Q: The target is an antibiotic biosynthesis monooxygenase from the Bacteroidota/Chlorobiota group: MLIRIVRMTFAPDSVDAFLDQFDESAPHIRAFPGCRYLELWRDQDTPAAFSTHSHWEDEEALEQYRNSDLFQSTWATVKPLFAARPEAHSYSVIRSSGAIEKEPPADED

The starting design is a 65-residue minibinder: SVEELRQALRAMSFRERAKFFNATYKEMAERKAKSSSPEEKARIKALMFLVADLVREVDEEERNQ

Folding the sequences together gives this model.
């Protein structure tokens, strides 16, 4: 399992355009083979800064996605909206605590 | 048919499914961009979601086996 965090900072007037593109692309990104999770975070202190949080089966899965037309067309649309250079990092979980015996929260439809 | 596509996807490797998804996404996105008909655009968008849901279903199924 590979965790990918991509932080993006936008001009305030570009946030809606970014959110529209994310909503269009996200179902397809989540469906891309090897993608296991996808969500968007908004920075609590910087309202025009966002991070995507995604899980990938392994580095090959992420590389297949990053070389896809889905990624490249999405990125081409989003890149002109940036107000700062984006940051991207990949992680693995090496410690986990406090959740092993805890029942997960109930899901609601 | 959806069932024929599902069986074809099940017969693919992970790498083959990724190539299939990328190729079909590209083709449908290009067709949607070229269309001037809002109805045709909506139909293509629905087909793109159908394919995405099916690919995700098969990919998740394979991971759990």
């Amino acid at each position: 399992m590979l965790i990918r965090i991509v932080r993006m900072t936008f001009a305030p007037d570009s946030v809606d355009a970014f959110l529209d593109q994310f909503d269009e692309s996200a179902p397809h990104i989540r469906a891309f083979p090897g993608c296991r999770y996808l969500e968007l975070w908004r920075d609590q202190d910087t309202p025009a800064a966002f991070s995507t949080h995604s899980h990938w089966e392994d580095e090959e899965a992420l590389e297949q996605y990053r070389n896809s037309d889905l990624f490249q067309s999405t990125w081409a649309t989003v890149k002109p909206l940036f107000a700062a250079r984006p940051e991207a990092h990949s992680y693995s979980v090496i410690r986990s605590s406090g959740a092993i015996e805890k029942e997960p929260p109930a899901d609601e439809d | 048919s959806v069932e024929e596509l599902r069986q074809a996807l099940r017969a693919m490797s992970f790498r083959e499914r990724a190539k299939f998804f990328n190729a079909t996404y590209k083709e449908m996105a290009e067709r949607k961009a070229k269309s001037s008909s809002p109805e045709e655009k909506a139909r293509i968008k629905a087909l793109m979601f159908l394919v995405a849901d099916l690919v995700r279903e098969v990919d998740e199924e394979e991971r759990n086996q």

How does it sit?

A: Every structure and effect described here is computed, not measured. Binder helices 2 and 3 cover the target's P27 to R36 stretch, with binder F21 against target H28, A31, F32 and P33. Helix 2 also reaches target S68 to L70, and salt bridges extend to target E24, R30, R36 and E57.

Q: Does F21Y with D59E impair binding?

A: No, predicted binding is about the same, so the start remains the running best. Y21 adds hydrogen bonds to target H28, while E59 in helix 3 loses the aspartate's salt bridge to target R36. A gain and a loss may be cancelling.

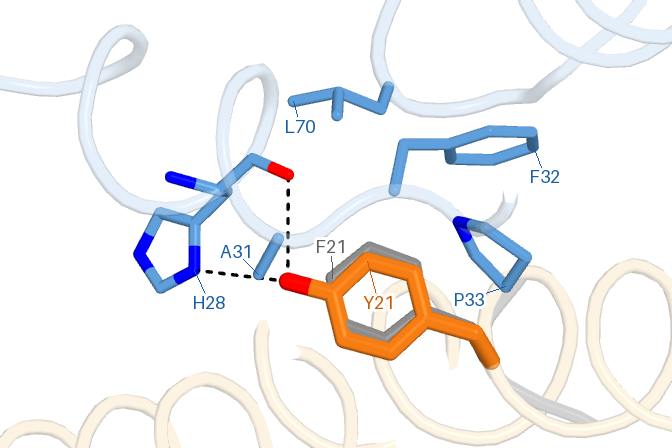
F21Y, with the old side chain gray, the new one orange, and target residues including H28, F32 and P33 blue. The close-ups each come from a single predicted structure, whose polar contacts are dashed; the text follows the consensus of the predictions, so the two can differ.

Q: Is the K32Q, E60W variant tighter or looser than the running best?

A: Much looser in the prediction, which cannot place it reliably. Binder K32 in helix 2 pairs with target E24, and binder E60 in helix 3 with target R30 and R36. Neutral replacements cannot keep those salt bridges, a plausible cause.

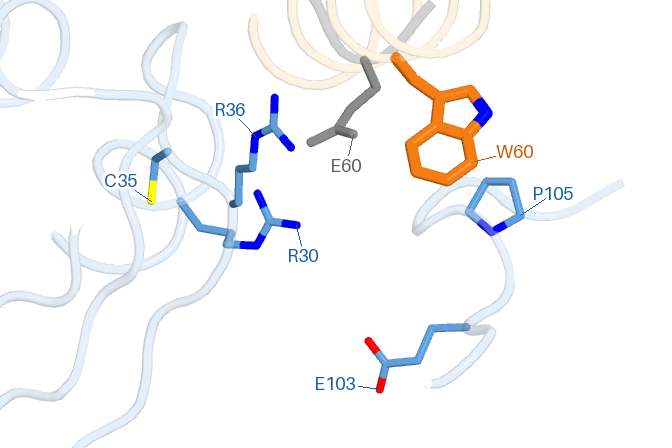
E60W near target R30, C35 and R36.

Q: Up, down or flat: binding after R17A and E60D?

A: Flat, as modelled, and neither is kept. A17 in helix 2 rests on target P33, which the arginine only grazes. Binder D60 still pairs with target R30 and R36, so a shorter acid seems to serve.

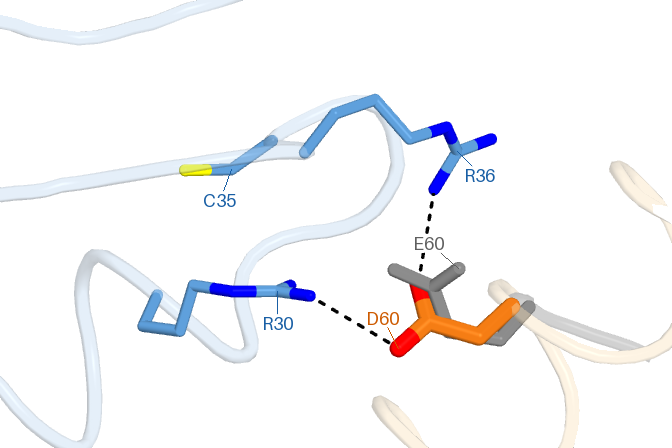
E60D beside target R30, C35 and R36.

Q: Do K32H and M48Q weaken binding?

A: Yes, predicted binding is weaker. Q48 in helix 3 lies against target H28 as the methionine does, but H32 gives up the salt bridge to target E24 and finds no lasting partner. The lost charge may matter, though the mutations are not separated.

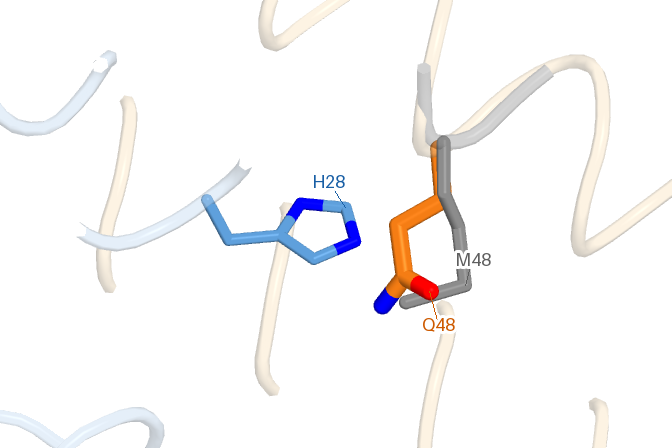
M48Q next to target H28.

Q: Is F21Y alone tighter or looser?

A: Tighter by prediction, and it becomes the running best. The ring keeps its packing against target H28, A31, F32 and P33, while the added hydroxyl hydrogen-bonds to H28's side chain and backbone. This suggests that D59E offsets a real gain in the earlier pairing.

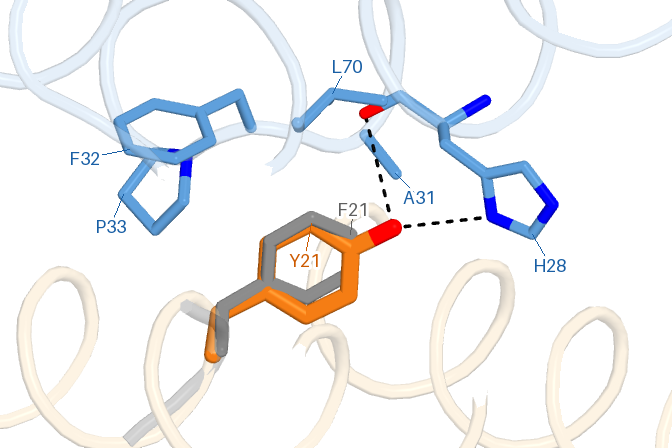
F21Y among target H28, A31, F32 and P33.

Q: Up, down or flat after V55L and D59Q?

A: Far down, as computed. In helix 3, V55 sits against target P33, whereas leucine only brushes it. Q59 keeps the hydrogen bond to target G34's backbone but loses P33 and the R36 salt bridge. Binder Y21 also loses its backbone bond, so the longer side chains may unseat the binder.

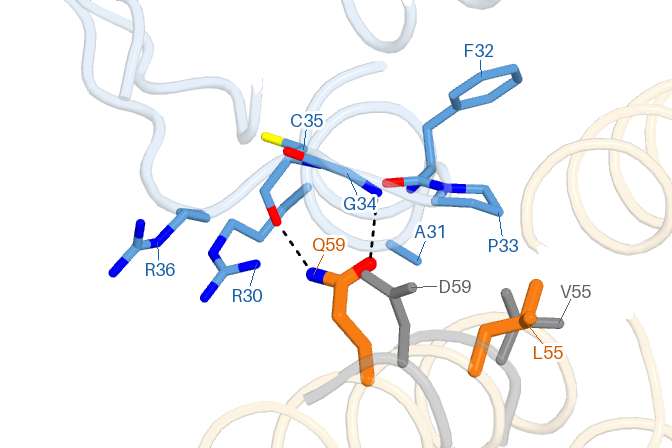
D59Q and V55L along target R30 to R36.

Q: Does R56F impair binding?

A: Yes, modelled binding is impaired. Both side chains reach from helix 3 to lie against target R30 and A31, so the contacts do not explain the drop.

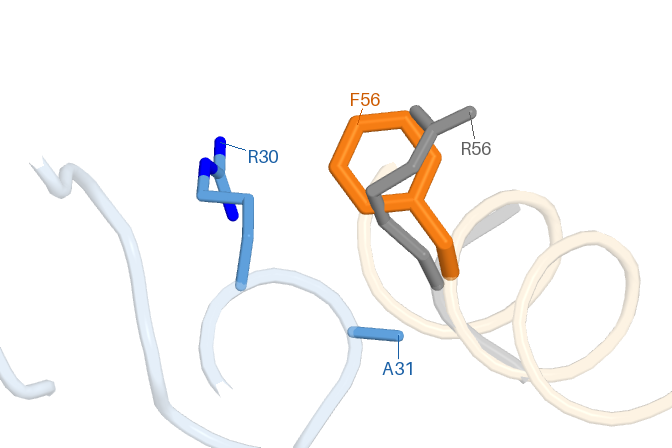
R56F beside target R30 and A31.

Q: Tighter or looser with Y25F?

A: Looser, the prediction says. This helix 2 ring still meets target H28 and L70 but no longer D69, and binder Y21 loses its bond to H28's backbone. The hydroxyl at position 25 may help seat both tyrosines.

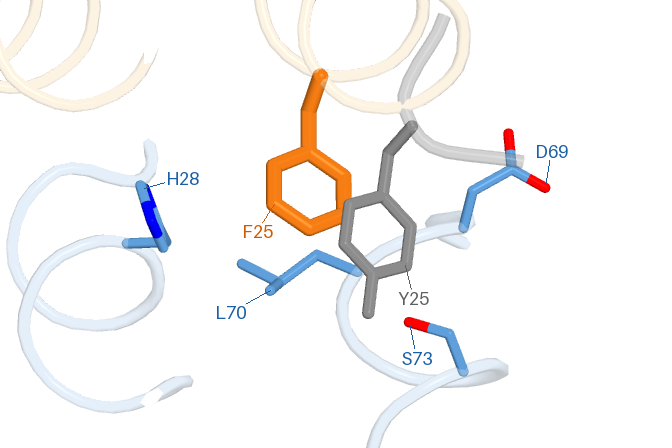
Y25F with target H28, D69, L70 and S73.

Q: Which way does binding go after Y25R and F49Y?

A: Sharply down in the prediction. R25 hydrogen-bonds to target H28 but leaves D69, and binder Y21 loses its bond to H28's side chain. Binder F14 also shifts away from target P33 and A61. Y49 in helix 3 keeps the phenylalanine's contacts with target P27 and H28, making Y25R the likelier cause.

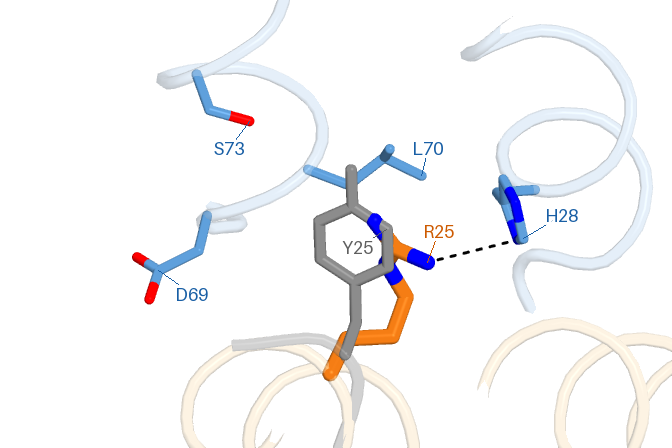
Y25R with target H28, D69, L70 and S73.

Q: Do Y21M and M48L hurt binding?

A: Yes, predicted binding falls greatly, and the binder's placement is uncertain. M48 only skims target H28 in the running best, whereas Y21 supplies ring packing and hydrogen bonds. Methionine has neither ring nor hydroxyl, so position 21 is the stronger suspect.

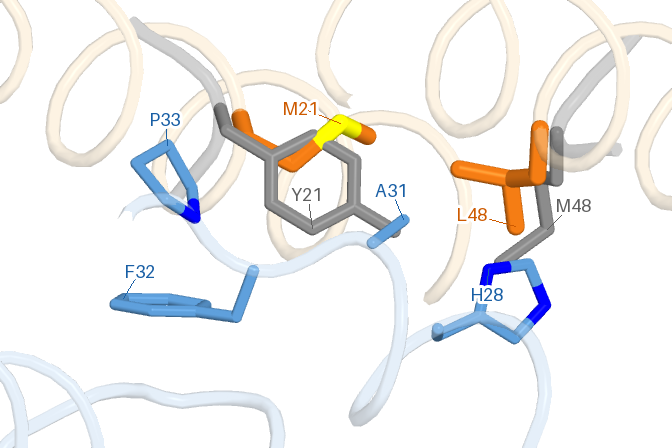
Y21M and M48L, overlaid on the earlier design's pose, near target H28, A31, F32 and P33.

Q: Is the D59N, R63Y variant tighter or looser?

A: Tighter, as computed, and both join F21Y in the running best. N59 stays on target P33 and trades its links to G34 and R36 for a hydrogen bond to A31's backbone. Near the end of helix 3, R63 pairs with target E57 but sits close to the positive R36. Y63 instead lies against both and hydrogen-bonds to the backbone of target G34 and C35. Less repulsion and more packing may help, but neither mutation can take sole credit.

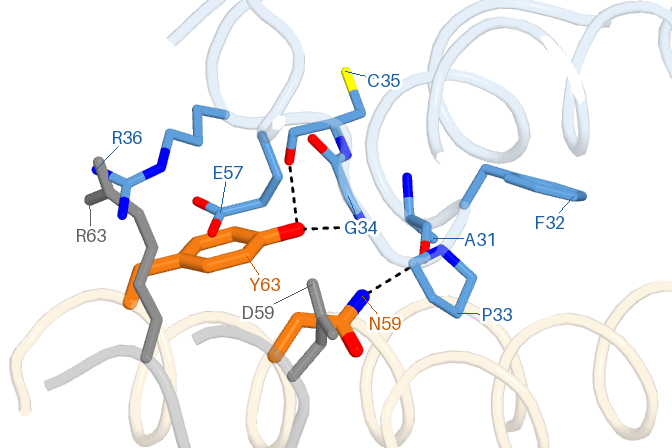
R63Y and D59N with target A31 to R36 and E57.

Q: Up, down or flat after V55P and Y63Q?

A: Far down by prediction, with no dependable bound arrangement. Proline replaces the valine on target P33 and tends to break helices, while glutamine removes the ring lying along target G34 to R36. Either could be responsible.

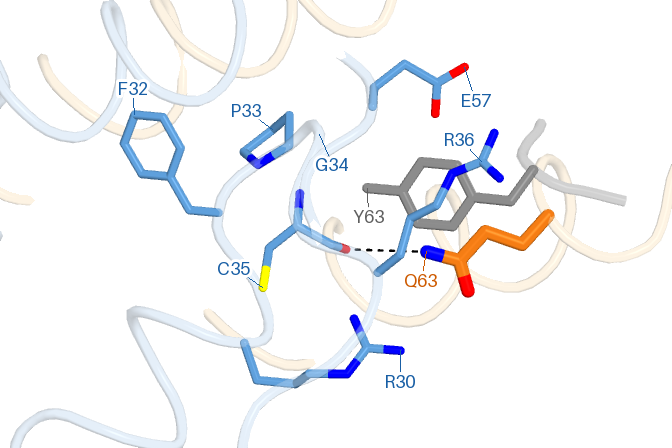
Y63Q near target G34, C35, R36 and E57.

Q: Do R15K and R56K impair binding?

A: No, predicted binding is left intact, and the running best stands. In helix 2, K15 keeps the salt bridge to the target's E60. K56 lies against target R30 and A31, still near R30's like charge. Lysine appears to substitute adequately at both sites.

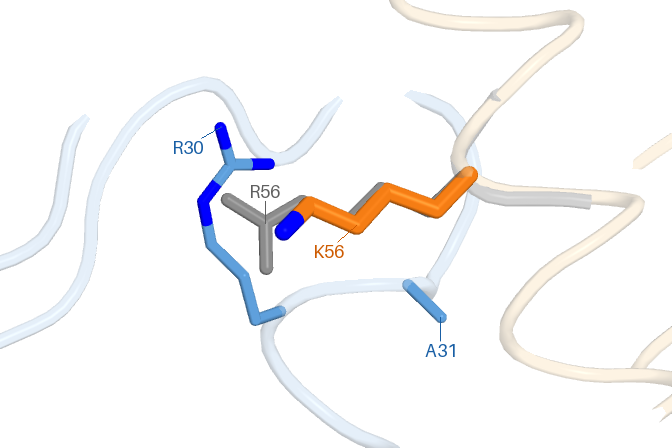
R56K beside target R30 and A31.

Q: Tighter or looser with Y21H and Y63R?

A: Much looser as modelled, and too uncertainly placed to read new contacts. Histidine is shorter than the tyrosine that reaches target H28, and arginine restores a positive charge at the position facing target R36. Both plausibly cost something.

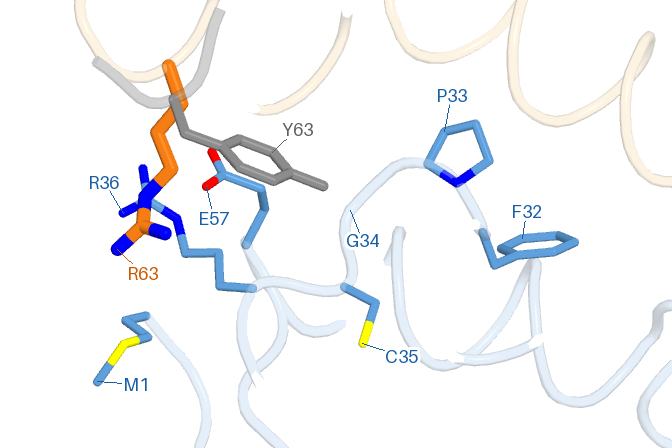
Y63R, overlaid on the earlier design's pose, near target G34, C35, R36 and E57.

Q: Up, down or flat after Y63E?

A: Steeply down, as computed. E63 still touches target R36 but forms no salt bridge, and the tyrosine's backbone bonds and packing on target G34, C35 and E57 are gone. An acid might look suited to R36, but it lacks the ring's broad surface and may be repelled by E57.

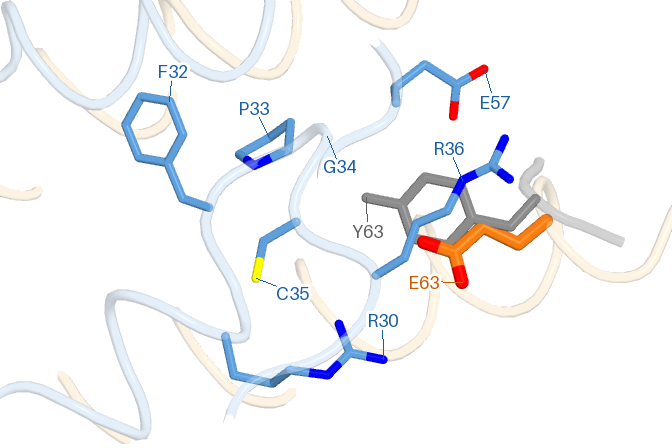
Y63E near target G34, C35, R36 and E57.

Q: Does E60V weaken binding?

A: Yes, it is expected to. Binder E60 forms a salt bridge with target R30, which valine hardly reaches. Together with the tolerated aspartate, this points to a preference for negative charge here.

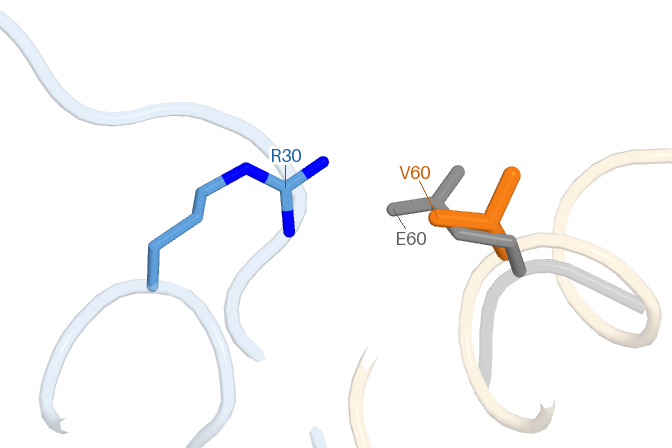
E60V next to target R30.

Q: Is the Y21N, Y63M variant tighter or looser?

A: Far looser in the prediction, which settles on no trustworthy placement. Both rings are removed, one from beside target H28 and the other from beside target R36. A small amide and a flexible hydrophobic chain apparently cannot replace the pair.

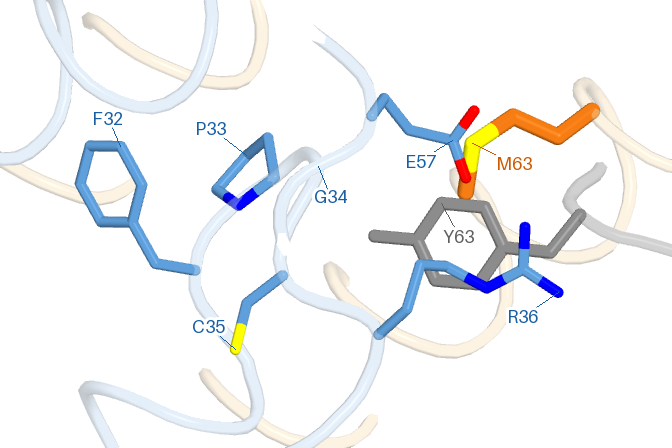
Y63M near target G34, C35, R36 and E57.

Q: Up, down or flat after F14R and F49Y?

A: Up, as modelled, and both enter the running best. In helix 2, R14 keeps the phenylalanine's contacts with target P33 and A61, leaves G34, and adds salt bridges to target E57, D58 and E60. Y49 stays on target P27 and H28. Binder R15 and A18 gain contact with target Q64, though binder Y63 loses its backbone bonds. Matching the acidic patch is the likeliest benefit, but no variant isolates F14R.

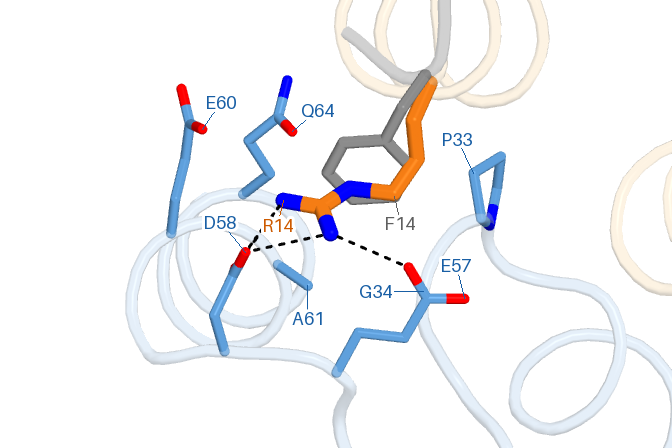
F14R with target P33, E57, D58, E60 and A61.

Q: Do K19R and K32R impair binding?

A: No, predicted binding is about level, and neither is carried forward. Position 19 in helix 2 only grazes target Q64 either way, and R32 preserves the salt bridge to target E24. Either positive side chain seems to do.

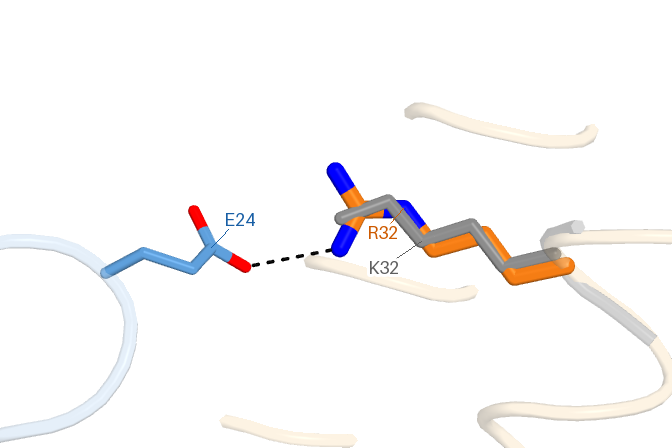
K32R next to target E24.

Q: Which design is best overall?

A: The one carrying F14R, F21Y, F49Y, D59N and R63Y: SVEELRQALRAMSRRERAKFYNATYKEMAERKAKSSSPEEKARIKALMYLVADLVREVNEEEYNQ

It is predicted to bind far better than the start, with a confidently modelled interface.

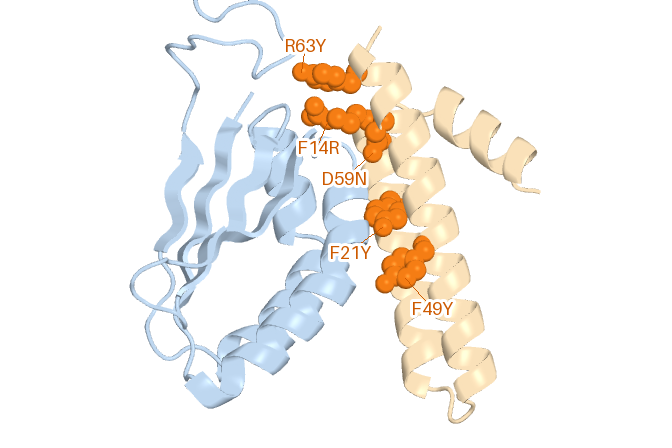
The final complex, with the target pale blue, the binder pale orange, and side chains that differ from the start as orange spheres.

Q: What does this target want from a binder?

A: The predictions favor aromatic rings around target H28: tyrosine at binder position 21 for packing and hydrogen bonding, tyrosine over phenylalanine at 25, and a ring at 49. They also favor tyrosine at 63, against target R36 and E57, alongside asparagine at 59 and valine at 55 on target P33.

Around that core they favor complementary charges: arginine at 14 facing target E57, D58 and E60, lysine or arginine at 32 facing target E24, and an acid at 60 facing target R30 and R36. Arginine or lysine suits 15 and 56.

They disfavor glutamate at 63, valine at 60 and phenylalanine at 56. On the less certain evidence of paired mutations, they also advise against replacing Y21, removing the charge at 32, and putting arginine at 25 or leucine or proline at 55.